The binder, a nanobody, covered a patch of helices, loops and short strands on the redox-sensing transcriptional repressor Rex from Thermoanaerobacter sp. All structures and effects described here came from computational prediction, and none was confirmed by experiment.

Target sequence: MSKKTIVSMAVIRRLPRYHRYLEELLKNDVKRISSRELSEKMGVTASQIRQDLNNFGGFGQQGYGYNVEELYNNLTKILGLDKTYNTIIIGAGNLGQAIANYTSFEKSGFNLKGIFDINPRLFGLKIRDVEVMDIETVEDFIARNKIDIGILCIPKDNAQYTADRLVRAGIKAIWNFSPIDLKVPDDVILENVHLSDSLFTVSYRLNEEELFKKLKGETAKIDG

Starting nanobody: EVQLVESGGGVVQPGGSLRLSCAASGFLSSNTLLYWYRQAAGIERELIASIINPGSTYYVDSVKGRFTISRDNSENTMYLQMNSLRAEDTGLYYCAKTDLSGGFFGSATPNGDEVWGQGTLVTVSS

A model of the two together, with the target as the first chain:
Amino acid sequence: MSKKTIVSMAVIRRLPRYHRYLEELLKNDVKRISSRELSEKMGVTASQIRQDLNNFGGFGQQGYGYNVEELYNNLTKILGLDKTYNTIIIGAGNLGQAIANYTSFEKSGFNLKGIFDINPRLFGLKIRDVEVMDIETVEDFIARNKIDIGILCIPKDNAQYTADRLVRAGIKAIWNFSPIDLKVPDDVILENVHLSDSLFTVSYRLNEEELFKKLKGETAKIDG
Amino acid sequence: EVQLVESGGGVVQPGGSLRLSCAASGFLSSNTLLYWYRQAAGIERELIASIINPGSTYYVDSVKGRFTISRDNSENTMYLQMNSLRAEDTGLYYCAKTDLSGGFFGSATPNGDEVWGQGTLVTVSS
């Protein structure tokens, strides 16, 4: 269980998608977009888009659509991307290193302060100017550096124990890539990312037609 | 069973340069941590530099700015470029590797098997 939100998570999860597309439009010098055009790109009804945005005071005029720059700037504020956050990464494997090297997060205000691992051969190694440190120092580091977000990139068996350590040290949020659904107190924000879930939807879609041919065949045998 | 062989050691005057090579007998993946140790007579081996990739390196303070570690993906070879050599750099230089346990995720345990080379001697003297 994690901290509840005022706006539904379904709405919240669509906001970054709107923000990303609006950023693309800005790069191409598009000034206005209708809710219909945004609907077609996003695969969401125009009424859903209006409902989503109305949670935050509304931003368009009927018949005129949305000013791209104004909507983008307002969504930036709504998403909290006008602020900075201090982050740490737990786990300096391939995923943790990739996240550490992805400079777009720094440009969005997510400042990586430390990387932690249990392998002493990694201690002192710098990944994009950020030092890998002994996990045994993580609690003191969180307190001293006012860390907001812990990014968990460690094996399944270590994940819950490590999350509990971060929570006890005062972490406000966990962005979890480890392959387990974590349990955290109600006052901690948790976002679980299971990469395999997305891949499994691809395999389902590859096999859907064949699956339903089999199911129709089995249903016909039972009725016949 | 990957073997490591160092080369490039020798005698050099203070202020001089040497380039050490560490050739691997097999494939070195992106999951491999490569590093150099130095051992002076009567002293324990000292980790002096390590590399995963060009943006992920470590140097001990005594060699920062003078030594550069690199790796050549096409040759399965690691290098140590040593500039501005000093008498205290004299010693036996070993390359080593360890495969990062966990791979995609961080390490599950604090260590894994290390593979060491035989060493190459560097002597800095006038």

Numbering runs sequentially along each chain, not by an antibody scheme. Target residues are labelled Rex, and all others are the nanobody's.

## Design 1

S56G in CDR2 was combined with G103E and F105Y in CDR3. The old residues had no assignable contacts, since the starting nanobody could not be placed reliably. Predicted affinity increased slightly, making this the current lead. Glu103 formed backbone hydrogen bonds with Rex Asn94 and Leu95, Tyr105 lay against Rex Gly91, Asp117, Ile118, Ile154 and Pro155, and Gly56 grazed Rex Leu125 to Ile127. Any of the three substitutions may have helped.

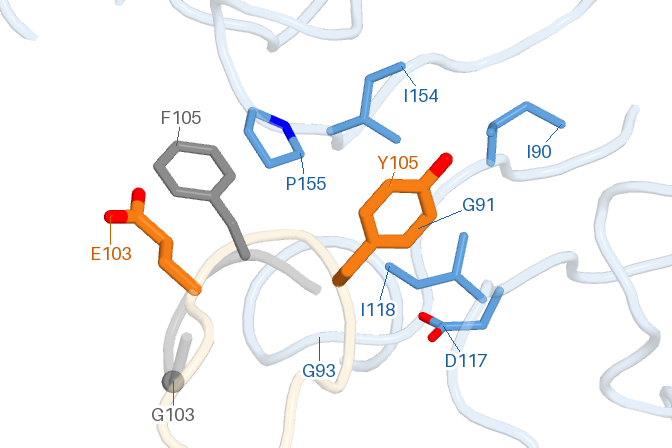
F105Y and G103E near Rex Gly91, Asp117, Ile154 and Pro155, with old side chains gray, new ones orange and target residues blue. Here and below, any dashes link polar atoms that lie close in one sampled model; some don't hold up in repeat predictions, and the text doesn't count them.

## Design 2

I52H replaced a CDR2 residue that brushed Rex Gln97 and Leu125, and G102F a CDR3 glycine bonded to the Rex Asn94 backbone. The pair increased predicted affinity and was carried forward. Phe102 rested against Rex Gln97, Leu122 and Leu125, while His52 met Rex Gly124 and hydrogen-bonded to the Rex Leu125 backbone. The nanobody shifted, bringing Tyr58 onto Rex Phe123 and Phe104 onto Rex Leu195. Covering these hydrophobic side chains probably contributed.

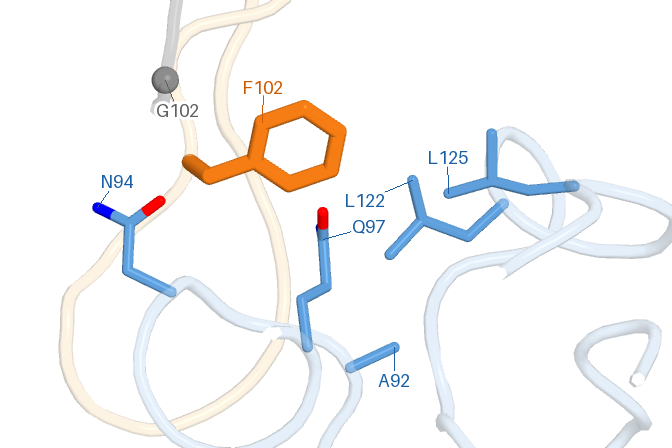
G102F beside Rex Asn94, Gln97, Leu122 and Leu125.

## Design 3

T98V and S101N changed two CDR3 residues without lasting contact with Rex. Predicted affinity held about level, and the current lead stayed. Val98 just reached Rex Arg121 and Asn101 found no partner. Elsewhere, new backbone hydrogen bonds may have balanced lost packing.

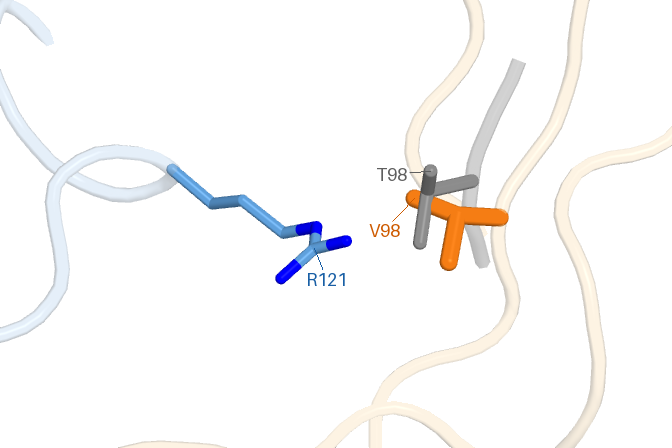
T98V next to Rex Arg121.

## Design 4

T98Y enlarged the same unengaged threonine, while F102N removed the ring lying on Rex Gln97, Leu122 and Leu125. Predicted affinity decreased, and the nanobody's placement became uncertain. A small polar amide probably covers two leucines poorly, although the bulk of Tyr98 could also have interfered.

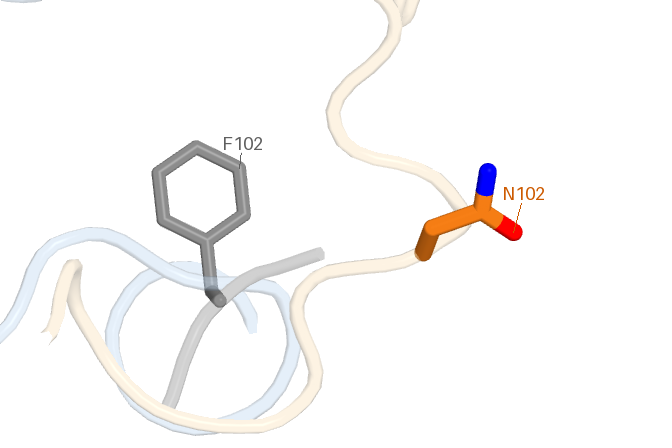
F102N, with no Rex residue close enough to draw.

## Design 5

F102G took away that same ring, and Y105F removed the hydroxyl from a tyrosine now seated among Rex Leu95, Cys153, Ile154, Pro155, Ser178 and Pro179. A large decrease in predicted affinity followed, with no dependable binding geometry. Losing a whole side chain at 102 seemed the likelier cause.

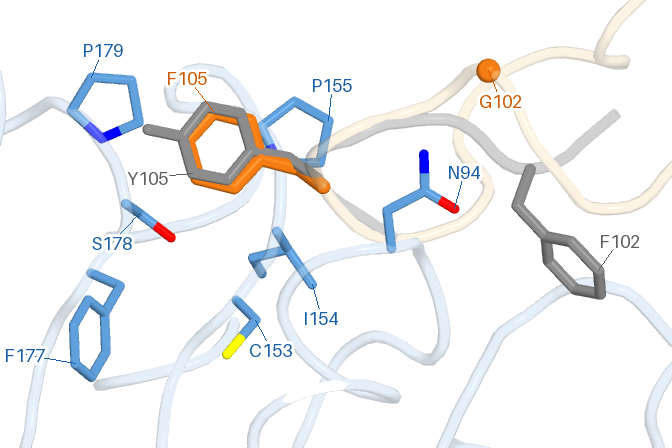
Y105F and F102G with Rex Asn94, Cys153 to Pro155 and Phe177 to Pro179.

## Design 6

Y35E altered a CDR1 residue at the edge of Rex Arg121, and F104V shortened a side chain resting on Rex Leu95 and Leu195. Predicted affinity was essentially unchanged, and neither was kept. Glu35 formed a salt bridge with Rex Arg121, while Val104 retained the backbone hydrogen bond but lost the packing against both leucines. Gain and loss may have cancelled.

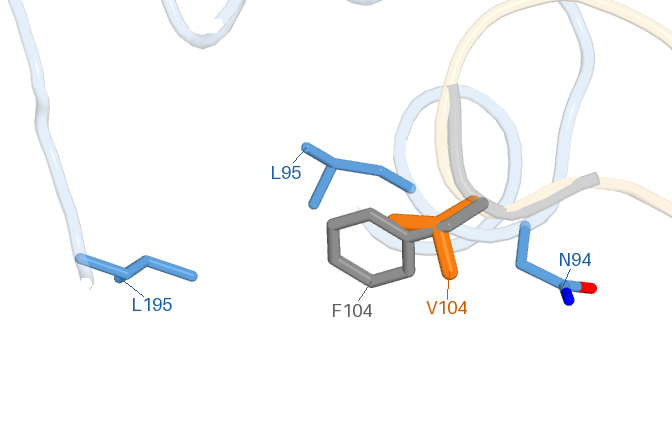
F104V near Rex Asn94, Leu95 and Leu195.

## Design 7

T98V, at the threonine that lacked a partner, was paired with E114D, which shortened a CDR3 residue salt-bridged to Rex Arg121. Predicted affinity increased, and this became the current lead. Val98 lay against that arginine and Asp114 preserved the bridge. Since T98V had brought no gain in design 3, the shorter acid may have helped the valine meet the arginine, though neither was tested alone.

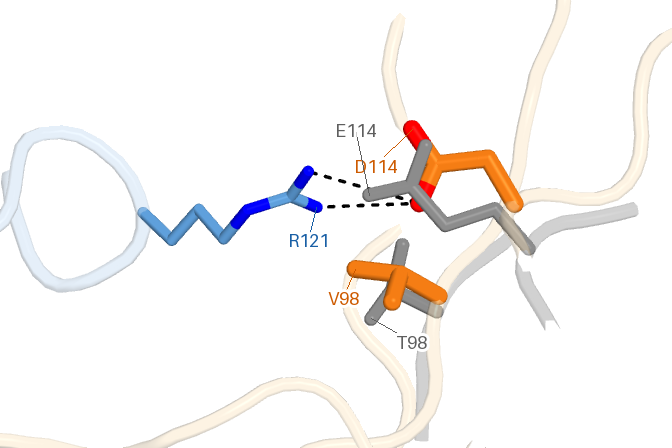
E114D and T98V around Rex Arg121.

## Design 8

L28I in CDR1 and P54A in CDR2 changed residues that did not consistently reach Rex. Predicted affinity scarcely moved, so the current lead stood. Neither new side chain engaged the target, and extra hydrogen bonds from His52 and Phe104 brought no evident benefit.

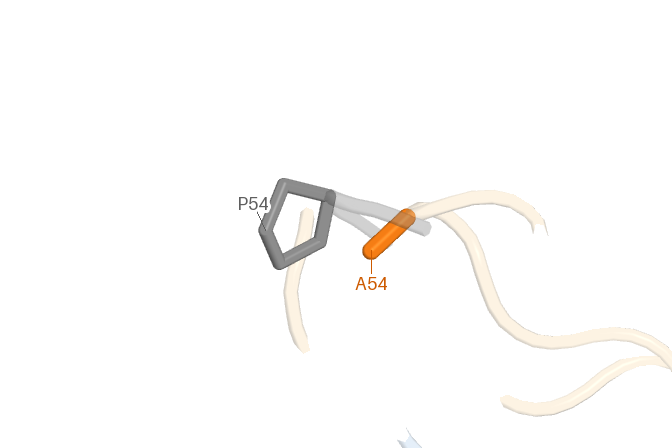
P54A, with no Rex residue near enough to show.

## Design 9

Y58S removed the CDR2 ring lying on Rex Phe123, and D114R reversed the charge paired with Rex Arg121. Predicted affinity decreased sharply, and no reliable arrangement emerged. Repulsion between arginines and lost aromatic packing were both plausible causes.

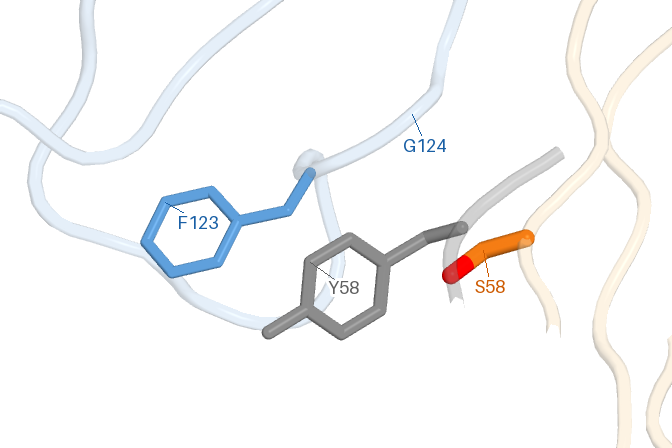
Y58S beside Rex Phe123 and Gly124.

## Design 10

T57A changed a residue skimming Rex Gly124 and Glu131, E103T one bonded through its backbone to Rex Asn94, and Y105F the ring in the pocket around Rex Ile154. Predicted affinity probably decreased. Ala57 and Thr103 kept the earlier contacts, while Phe105 lost only Rex Ser178. These small differences offered no clear explanation.

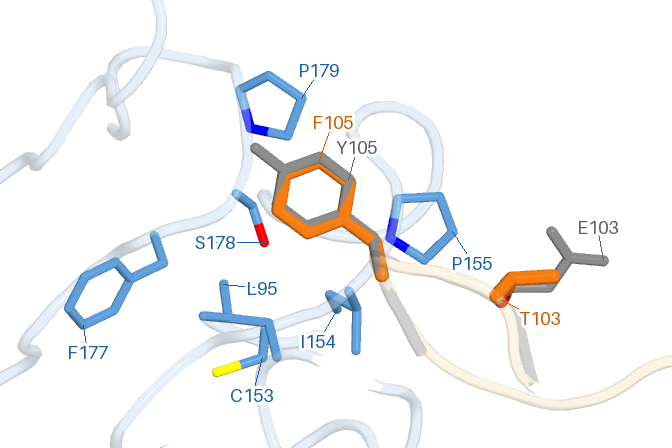
Y105F and E103T with Rex Leu95, Ile154, Pro155 and Ser178.

## Design 11

H52S, G56S and F104L came together. His52 had touched Rex Leu125 and bonded to the Rex Arg121 backbone, Gly56 had grazed Rex Gly124, Lys126 and Glu131, and Phe104 had covered Rex Leu95 and Leu195. The decrease in predicted affinity was large, leaving contacts unresolved. Shrinking two packing residues may have loosened both CDR2 and CDR3.

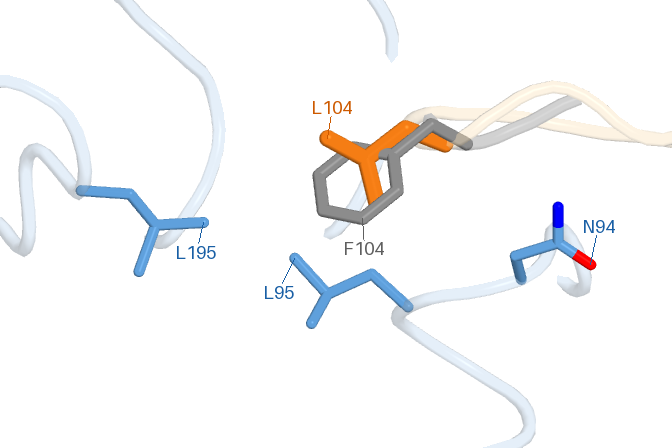
F104L near Rex Asn94, Leu95 and Leu195.

## Design 12

S50L enlarged a CDR2 residue lightly touching Rex Phe123, and Y105E replaced the ring in the Rex Ile154 pocket with an acid. There was little change in predicted affinity, and neither was retained. Leu50 brushed Rex Pro120, Arg121 and Phe123. Glu105 still lay along Rex Cys153 to Pro155, suggesting that its methylene groups could partly stand in for a ring.

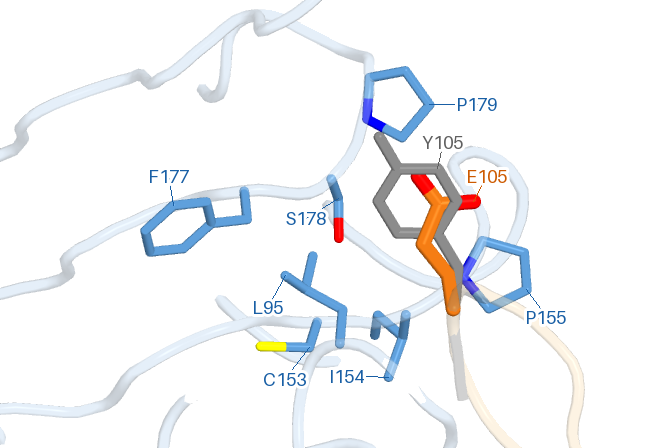
Y105E among Rex Leu95, Cys153 to Pro155 and Phe177 to Pro179.

## Design 13

L33D and Y35E put acids at CDR1 positions that respectively leaned on and grazed Rex Arg121, while E103Y changed a backbone partner of Rex Asn94. Together they greatly decreased predicted affinity, and the nanobody had no settled position. Y35E had been tolerated in design 6, so suspicion fell on Asp33, Tyr103 or the crowding of negative charges.

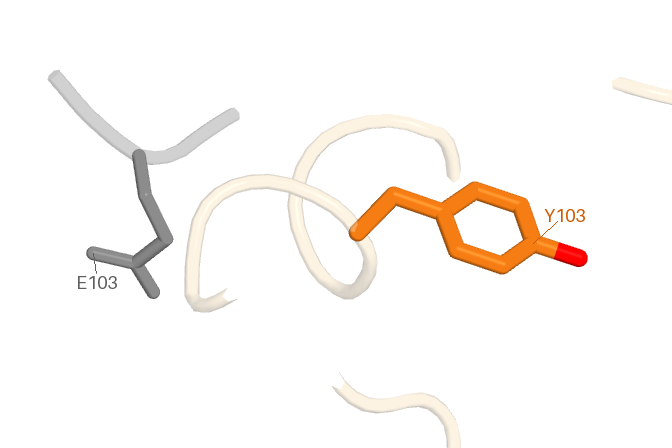
E103Y, with no Rex residue within drawing distance.

## Design 14

H52M replaced the histidine contacting Rex Arg121 and Leu125, Y105F trimmed the ring beside Rex Ile154, and D114Q neutralized the partner of Rex Arg121. Predicted affinity decreased slightly. Met52 moved to Rex Leu122 without a hydrogen bond, Phe105 stayed in its pocket, and Gln114 hydrogen-bonded to the arginine in place of the salt bridge. Weaker polar contacts may have accounted for the cost.

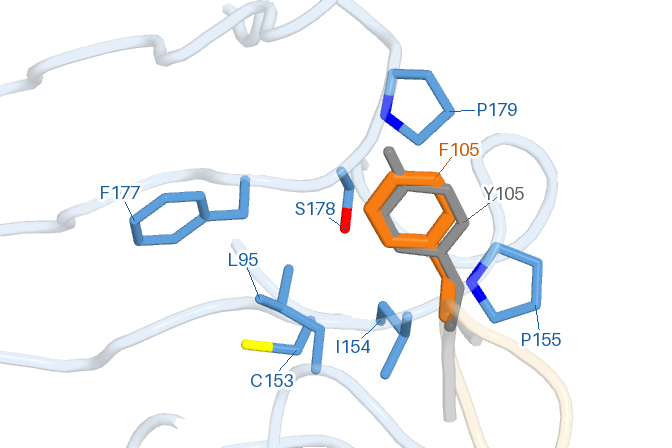
Y105F among Rex Leu95, Ile154, Pro155 and Phe177.

## Design 15

H52W and F102M changed two residues that shared Rex Leu125, with Phe102 also covering Rex Gln97 and Leu122. The result was a decrease in predicted affinity. Trp52 took over all three of those contacts, Met102 lay by Rex Gly93 and Asn94, and Tyr58 left Rex Phe123. The large indole apparently filled the phenylalanine's site at the expense of neighbouring contacts.

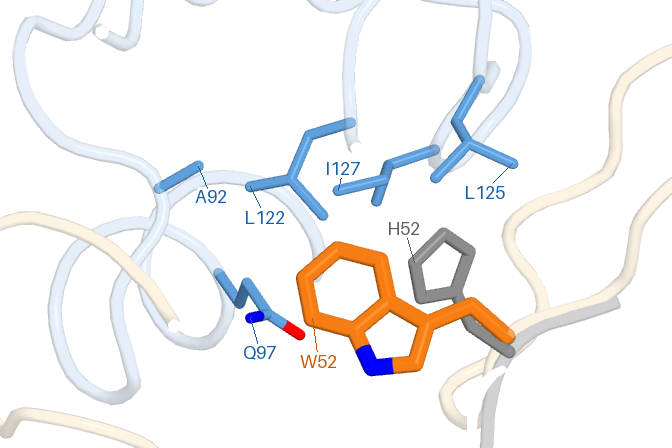
H52W near Rex Gln97, Leu122 and Leu125.

## Design 16

F102H and Y105M replaced the rings by Rex Leu122 and Ile154, respectively, and S107Q lengthened a CDR3 serine hydrogen-bonded to Rex Asp117 and Asn119. Predicted affinity decreased steeply, with no trustworthy placement. Histidine may have been too polar for the leucine patch, or glutamine too long for the serine's site.

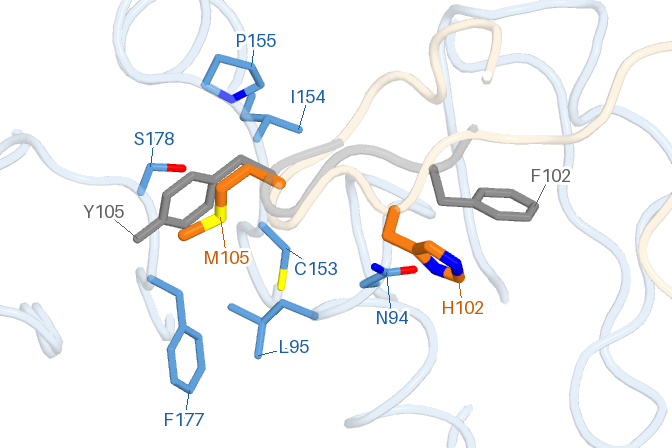
Y105M and F102H with Rex Asn94, Leu95, Ile154 and Phe177.

## Design 17

In CDR3, L100E added charge to a residue skirting Rex Arg121 and Leu122, and G106V added bulk where the backbone bonded to Rex Cys153. Predicted affinity showed a large decrease, and the complex became poorly defined. A branched side chain at 106 could have blocked the close backbone approach, though Glu100 may have contributed.

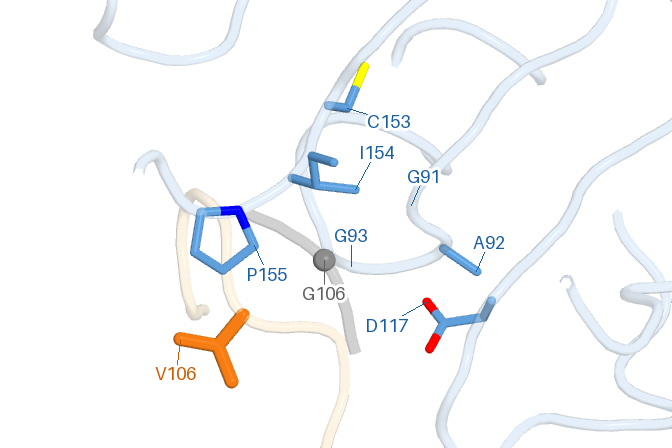
G106V near Rex Gly91 to Gly93, Asp117 and Cys153.

## Design 18

H52S and G56S again changed the CDR2 residues by Rex Leu125 and Lys126, now with F104P at the residue bonded to the Rex Leu95 backbone. Predicted affinity decreased greatly, and new contacts could not be assigned. Proline lacks a backbone amide hydrogen to donate, but the similar result in design 11 suggested that the shared serines might have been enough.

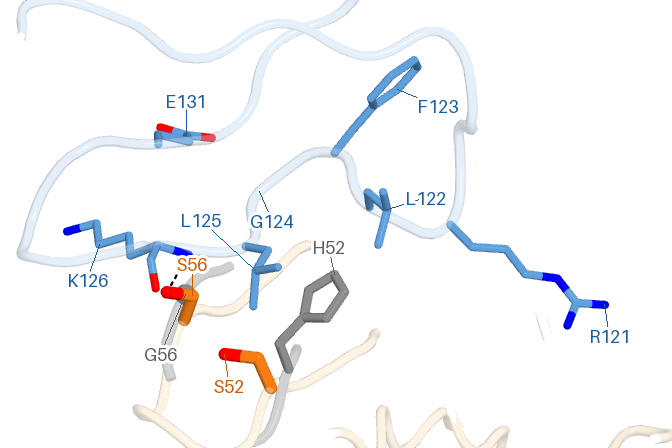
H52S and G56S along Rex Arg121 to Lys126 and Glu131.

## Design 19

L33A shortened the leucine leaning on Rex Arg121, and P54A replaced a proline with no regular partner. Predicted affinity increased, and both were kept. Ala33 no longer held contact with Rex, Ala54 grazed Rex Lys126, and His52 gained a hydrogen bond to the Rex Phe123 backbone. P54A and that bond had also appeared in design 8 without benefit, which pointed to L33A, perhaps through extra room around the arginine.

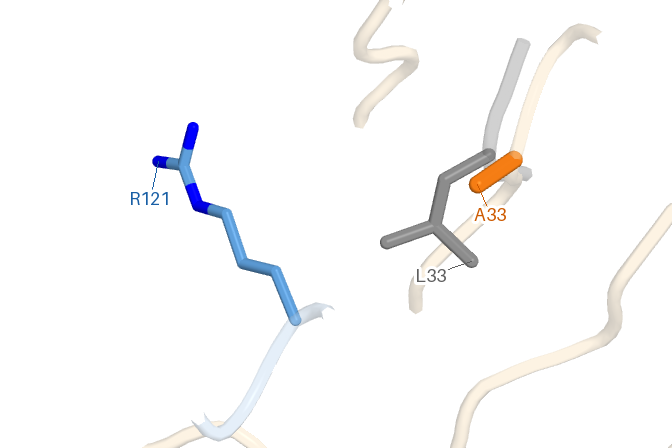
L33A beside Rex Arg121.

## The final design and its interface

Design 19 was the best overall, with a large increase in predicted affinity over the start and a moderately confident modelled interface. It carried L33A, I52H, P54A, S56G, T98V, G102F, G103E, F105Y and E114D.

Final sequence: EVQLVESGGGVVQPGGSLRLSCAASGFLSSNTALYWYRQAAGIERELIASIHNAGGTYYVDSVKGRFTISRDNSENTMYLQMNSLRAEDTGLYYCAKVDLSFEFYGSATPNGDDVWGQGTLVTVSS

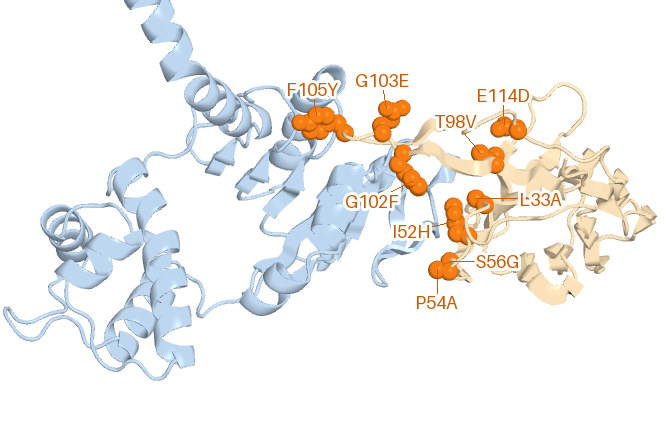
The final complex, with Rex pale blue, the nanobody pale orange and side chains that differ from the start as orange spheres.

The predictions favored a CDR3 whose backbone, from 102 to 106, hydrogen-bonded to Rex Gly93, Asn94, Leu95 and Cys153. Phenylalanine was preferred at 102, over Rex Leu122 and Leu125, and every design that replaced it fared worse. Small Gly106 and Ser107 appeared worth keeping, the latter for its bonds to Rex Asp117 and Asn119. Phe104 and Tyr105 covered further hydrophobic surface, although valine and glutamate, respectively, were tolerated.

Along Rex Arg121 to Leu125, the predictions favored His52 for both packing and hydrogen bonding, an aromatic ring at 58, and Val98 and Asp114 around the arginine, with a small residue at 33. They disfavored designs with positive charge at 114, serines at both 52 and 56, acids at both 33 and 35, or added bulk at 106 or 107. Because substitutions always came in groups, each of these preferences remained an inference.